# Designing a minibinder for SoxX

The target is the sulfur oxidation c-type cytochrome SoxX from Gammaproteobacteria.

Target sequence: MKTIISLIFLLPLSCSAPMQTPTSAIKQAENPGKQITFSRDKGNCLACHEIEDGESPGNIGPALKNLPSRFNNKKQLRDQIWDATRFNPETSMPPFGKNKIISEIEIDQVVDYLWGIK

Starting binder sequence: DLRNFLNHLYLFLMVYRKFRRRVAAAGGQMSEEEEEEAREMERWFRRNARRMARQFRRILAALAQ

The predicted pose of the binder on its target:
Amino acid sequence: MKTIISLIFLLPLSCSAPMQTPTSAIKQAENPGKQITFSRDKGNCLACHEIEDGESPGNIGPALKNLPSRFNNKKQLRDQIWDATRFNPETSMPPFGKNKIISEIEIDQVVDYLWGIK
Amino acid sequence: DLRNFLNHLYLFLMVYRKFRRRVAAAGGQMSEEEEEEAREMERWFRRNARRMARQFRRILAALAQ
Repeated sequence: MKTIISLIFLLPLSCSAPMQTPTSAIKQAENPGKQITFSRDKGNCLACHEIEDGESPGNIGPALKNLPSRFNNKKQLRDQIWDATRFNPETSMPPFGKNKIISEIEIDQVVDYLWGIK
Repeated sequence: DLRNFLNHLYLFLMVYRKFRRRVAAAGGQMSEEEEEEAREMERWFRRNARRMARQFRRILAALAQ
């Protein structure tokens, strides 16, 4: 049995990884919080809230505008998004942080975006 | 209206799928706190499922006129 097959350098050396260019998927994310807020697999806030620039909003929750008049600070808004059931056990708003629907960083980005909407 | 219901349903299912994935990934290895959080989420799902059922019945009643 002297078959030397050892070697299988059949792979032409895979060229080293060509560049992973992030592509057009990164269109000008003018505001990452806006992206997360409108994403149907992340914030999906338009499902229940009217939001500036949002098409076909739901109306189960209040319109999201002038939030600094409704919350004392960004932390209050953040806590509401993180787990609204702590403030209203009957709410339909999902506990985005507690259920890890979005990340802690993504919640902060949403808060920054929403805080600036008129 | 029907659009508002479908938006609510999509959100509910998205949250539900993420919840089920997290519970499955835990593989029965959840702390006491995590189990309590899961029970609270199950209450949230049950409450909102009842609300969506009422919402849907209102739509059906309107179409029956």

All structures and binding effects here are computed rather than measured, and may be mistaken.

## The first helix and its partners

Problem: Binder N7 rests against target A47, while binder R22 hydrogen-bonds to target N99 and touches K100. Suppose we introduce N7I+R22H. What happens to binding?

Solution: It likely weakens greatly, and the starting design stays. No reliable bound arrangement emerges. Histidine may lack arginine's reach, but either substitution could be responsible.

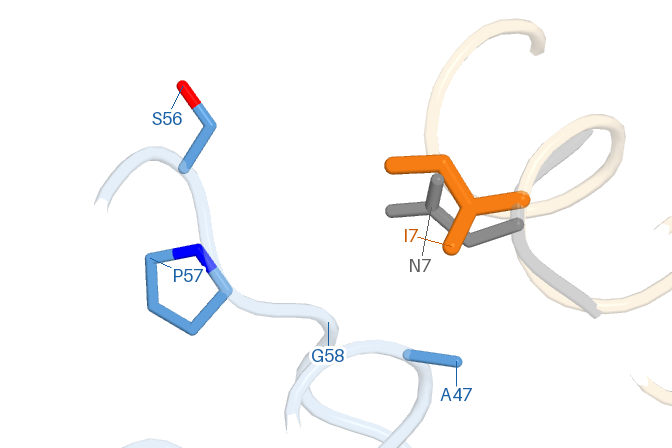
N7I beside target A47, S56, P57 and G58, with the old side chain gray, the new one orange and target residues blue. Throughout, dashed lines are the polar contacts of just the one model drawn; the description keeps to bonds found in a majority of the models.

Problem: Binder M14 touches target D41 and I101, and binder V15 touches target P94 and I101. Does M14L+V15I disrupt association?

Solution: Yes, the predicted disruption is severe, leaving no dependable model of the complex. Both substitutions preserve hydrophobic character, which suggests that shape matters here.

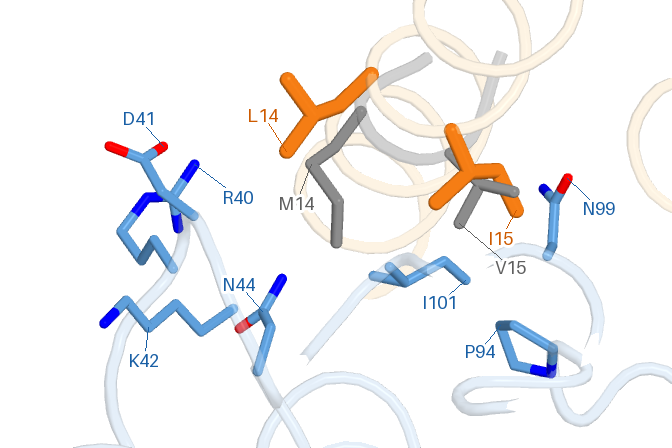
M14L+V15I with target R40, D41, K42, N44, P94, N99 and I101.

Problem: Binder M14 lies against target D41 and I101, while N48, on the binder's second helix, hydrogen-bonds to target S92. If M14L+N48Q is the only change, does binding remain the same?

Solution: No, it is predicted to decrease. Q48 keeps the S92 bond and adds one to the target's T91 backbone, but L14 loses I101. Branched leucine may span this patch less well than flexible methionine, though its effect is not isolated.

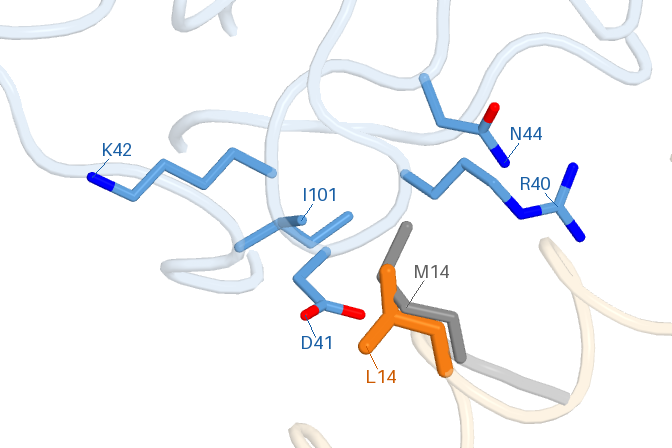
M14L with target R40, D41, K42, N44 and I101.

Problem: Binder F19 only grazes target N99. Would the F19Y candidate bind better or worse than the best design so far?

Solution: Neither; predicted binding is about the same, and F19 stays. Tyrosine makes no lasting target contact, so its hydroxyl apparently has little to offer.

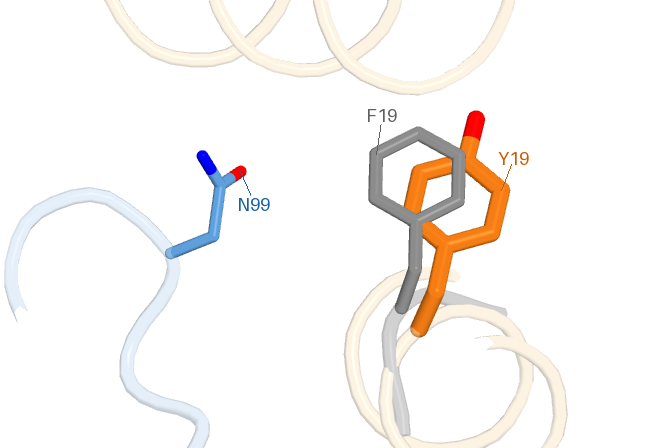
F19Y near target N99.

Problem: Binder H8 leans on target I60, and binder V15 on target P94 and I101. Does H8N+V15L make association less stable?

Solution: Yes, it is expected to be far less stable, and the binder cannot be placed with confidence. Both candidates that enlarge V15 fare badly, hinting at limited room, although each carries another substitution.

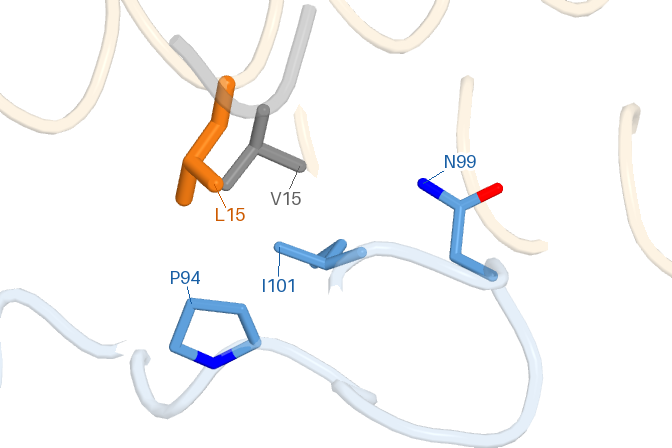
V15L with target P94, N99 and I101.

## The target loops around K98 and P57

Problem: Binder R22 hydrogen-bonds to the backbone and side chain of target N99 and lies along K100. Suppose we make R22F alone. How does binding respond?

Solution: It probably weakens. F22 still touches K100, but its ring cannot replace arginine's hydrogen bonds, a likely cause. Elsewhere, binder N4 loses its bonds to target N59.

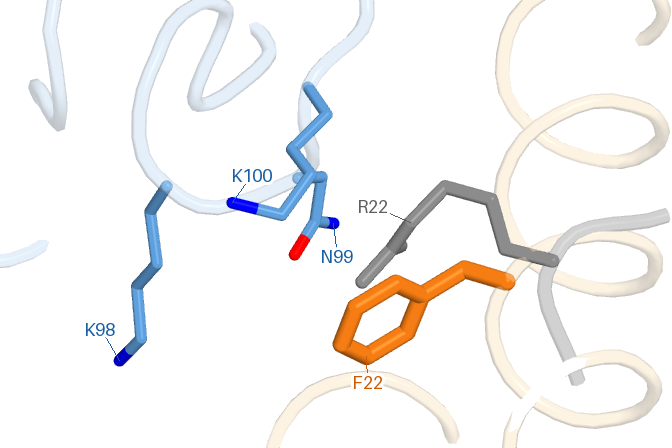
R22F with target K98, N99 and K100.

Problem: Binder E40, on the second helix, forms a salt bridge with target K98. Does E40Y disrupt association?

Solution: Yes, the modelled association is weaker. Y40 rests on K98 and hydrogen-bonds to target D83 and T85, but the charge pair is gone, as is that between binder R51 and target E90. The new bonds apparently fail to compensate.

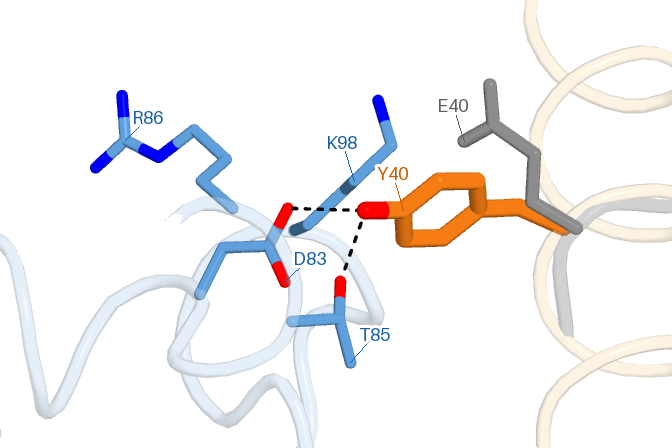
E40Y with target D83, T85, R86 and K98, the old binder overlaid on the new pose.

Problem: Binder R3 touches target S56, and binder F19 brushes target N99. With R3T+F19S as the only difference, does binding remain the same?

Solution: Yes, roughly, according to the prediction, so the starting design still stands. T3 only skims S56 and S19 finds no regular partner, suggesting that neither original side chain contributes much.

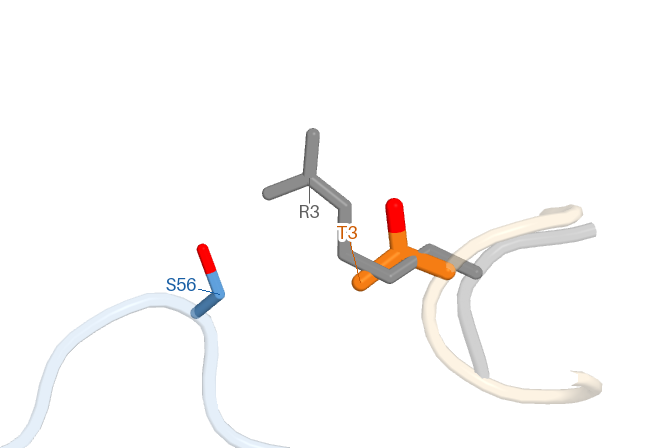
R3T near target S56.

Problem: Binder N4 hydrogen-bonds to target N59, and binder E37 lies against target K98. Would N4Y+E37D bind better or worse than the best design so far?

Solution: Better, by prediction, and both substitutions are carried forward. Y4 trades the N59 bonds for packing against target P57, while D37 adds a salt bridge to K98. The shorter acid may position its charge better, though the ring could also explain the gain.

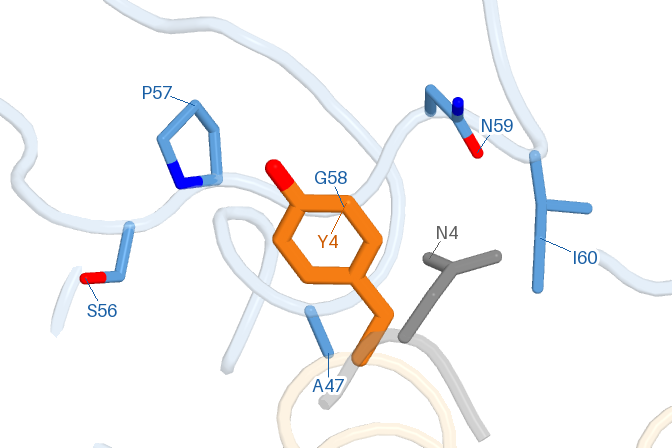
N4Y with target A47 and S56 through I60.

## The middle of the first helix

Problem: Binder H8 contacts target I60, and binder L11 nestles among target N44, A47 and P94. Does H8A+L11F destabilize the complex?

Solution: Yes, computed stability falls sharply. A8 loses I60, while F11 leaves A47 and reaches target G43 and F96. Binder M14, V15 and K18 all lose contacts, as though the larger ring displaces the helix.

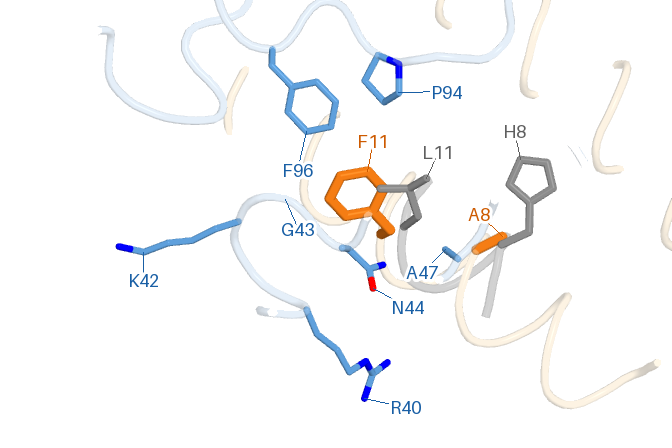
H8A+L11F with target R40, K42, G43, N44, A47, P94 and F96.

Problem: Binder L11 still meets target N44, A47 and P94, and binder D37 pairs with target K98. Suppose we introduce L11F+D37L. What becomes of binding?

Solution: It probably weakens a great deal. L37 touches K98 without a salt bridge, F11 sits as in the previous candidate, and binder M14 and K18 lose packing against target I101. Bulk at position 11 is the common suspect, though never tested alone.

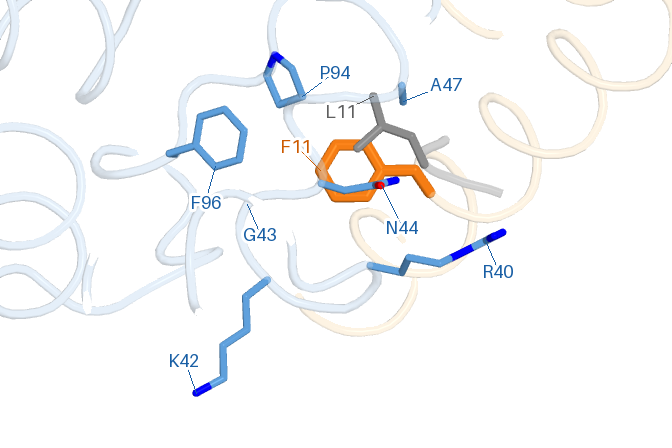
L11F with target R40, K42, G43, N44, A47, P94 and F96.

## The second helix and the interface edges

Problem: Binder Y4 rests on target P57, and binder M41 on target P95 and N99. Does Y4R+M41F disrupt association?

Solution: No, association is predicted to improve, making this the best design so far. R4 hydrogen-bonds to the P57 backbone and touches target G58. F41 contacts N99, and binder W44 now reaches P95. Arginine suits an exposed backbone carbonyl and phenylalanine may firm up local packing, so either could help.

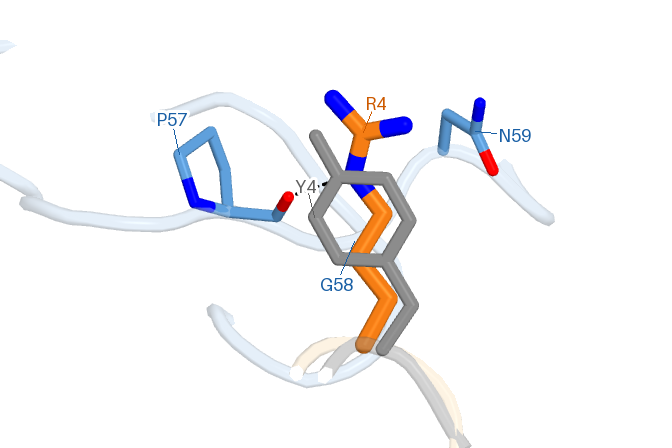
Y4R with target P57, G58 and N59, the old binder overlaid on the new pose.

Problem: Binder F56, late in the second helix, has no persistent target contact. If F56A is the only difference, does binding stay the same?

Solution: Yes, it is expected to be similar, and F56 is retained. A56 also makes no steady contact, which probably explains the result. A salt bridge appears between binder R17 and target D41 without evident benefit.

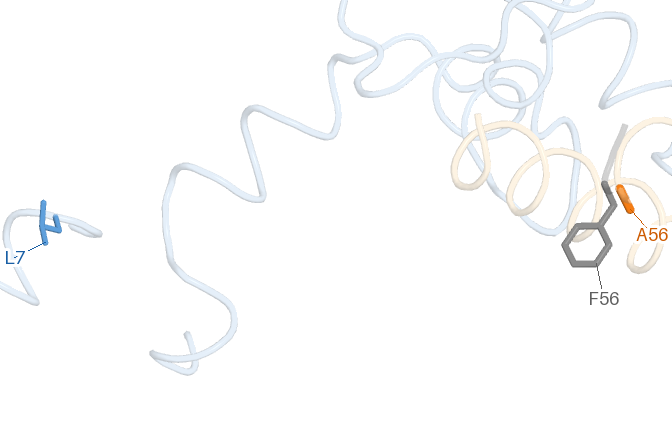
F56A with target L7.

Problem: Binder R4 bonds to the target's P57 backbone, and binder N48 to target S92. Would R4Y+N48F bind better or worse than the best design so far?

Solution: Far worse, in the prediction. The rings touch target G58 and S92, respectively, but neither keeps the hydrogen bond. Since Y4 is tolerated in an earlier design, losing the polar side chain at 48 may be the larger cost.

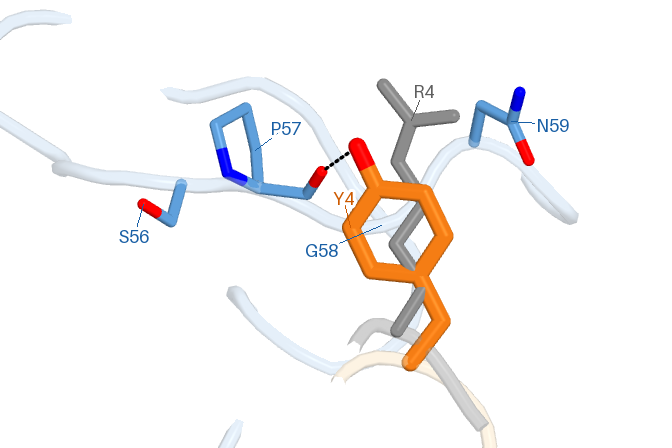
R4Y with target S56, P57, G58 and N59.

Problem: Binder F19 now makes no sustained contact with the target. Does F19V make association less stable?

Solution: No, the modelled association becomes more stable, and V19 is kept. Valine settles against target I101, while binder D37 exchanges its salt bridge for a backbone hydrogen bond to target N99. A compact hydrophobic group seems to fit where aromatic rings and polar serine find little purchase.

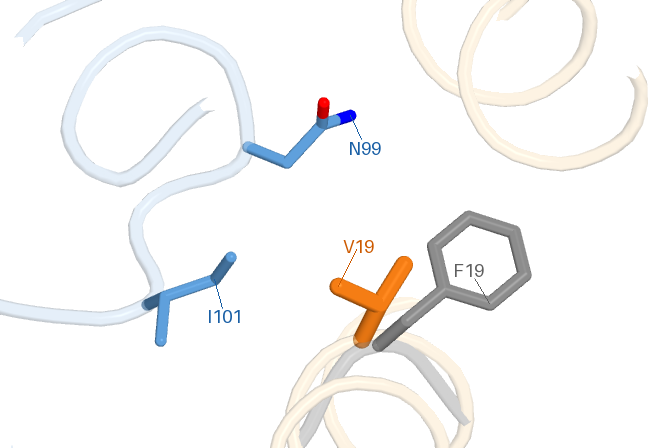
F19V with target N99 and I101.

Problem: Binder D37 contacts target K98 and N99, while binder R47 bonds to the target's P89 backbone and pairs with E90. Suppose we introduce D37E+R47K. What happens to binding?

Solution: Probably very little, and the candidate is not adopted. E37 makes the same contacts as D37, and K47 loses the P89 bond but keeps the E90 salt bridge. Preserving the charges appears sufficient.

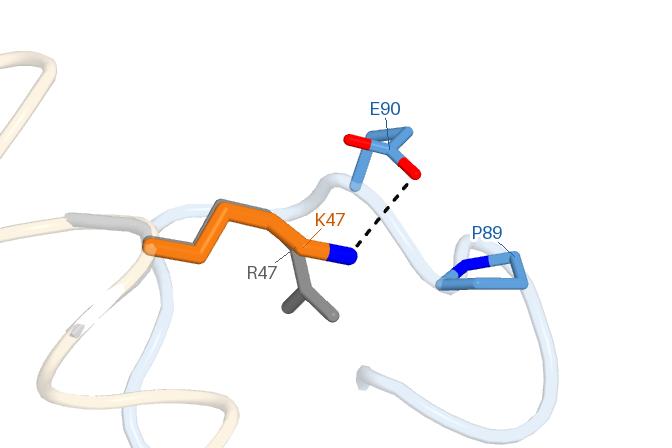
R47K with target P89 and E90.

## The whole interface

The best design overall carries N4R+F19V+E37D+M41F and is predicted to bind far better than the start.

Final binder sequence: DLRRFLNHLYLFLMVYRKVRRRVAAAGGQMSEEEEEDAREFERWFRRNARRMARQFRRILAALAQ

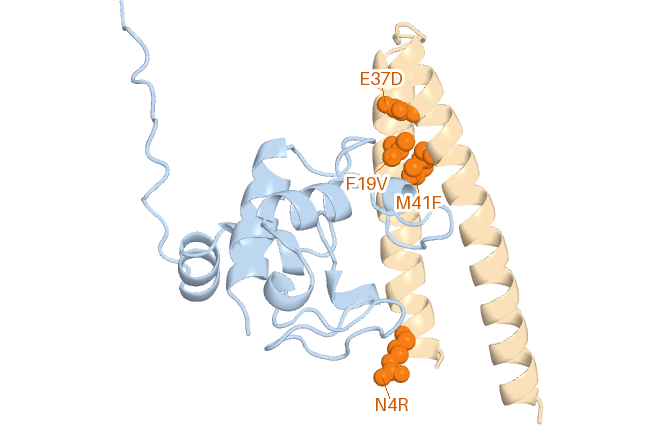
The final complex, with the target pale blue, the binder pale orange and side chains that differ from the start as orange spheres.

On the binder's first helix, the predictions favor closely fitted hydrophobic side chains: L11 against target N44 and A47, M14 against D41, V15 against P94 and I101, and V19 against I101. Around them, binder H8 covers target I60, Y10 bonds to target D41, and the long donors R4, K18 and R22 reach the target's backbone.

On the second helix, they favor acids at binder positions 37 and 40 near target K98, with the binder's aromatic F41 and W44 around target P95. Binder position 48 appears to need a hydrogen-bonding side chain for target S92, while positive charges at 47 and 51 meet target E90.

The predictions discourage aromatic replacements for binder R22 and E40. Less certainly, because the substitutions come in pairs, they also discourage a ring at 48, extra bulk at 11 or 15, leucine at 14 and a smaller residue at 8.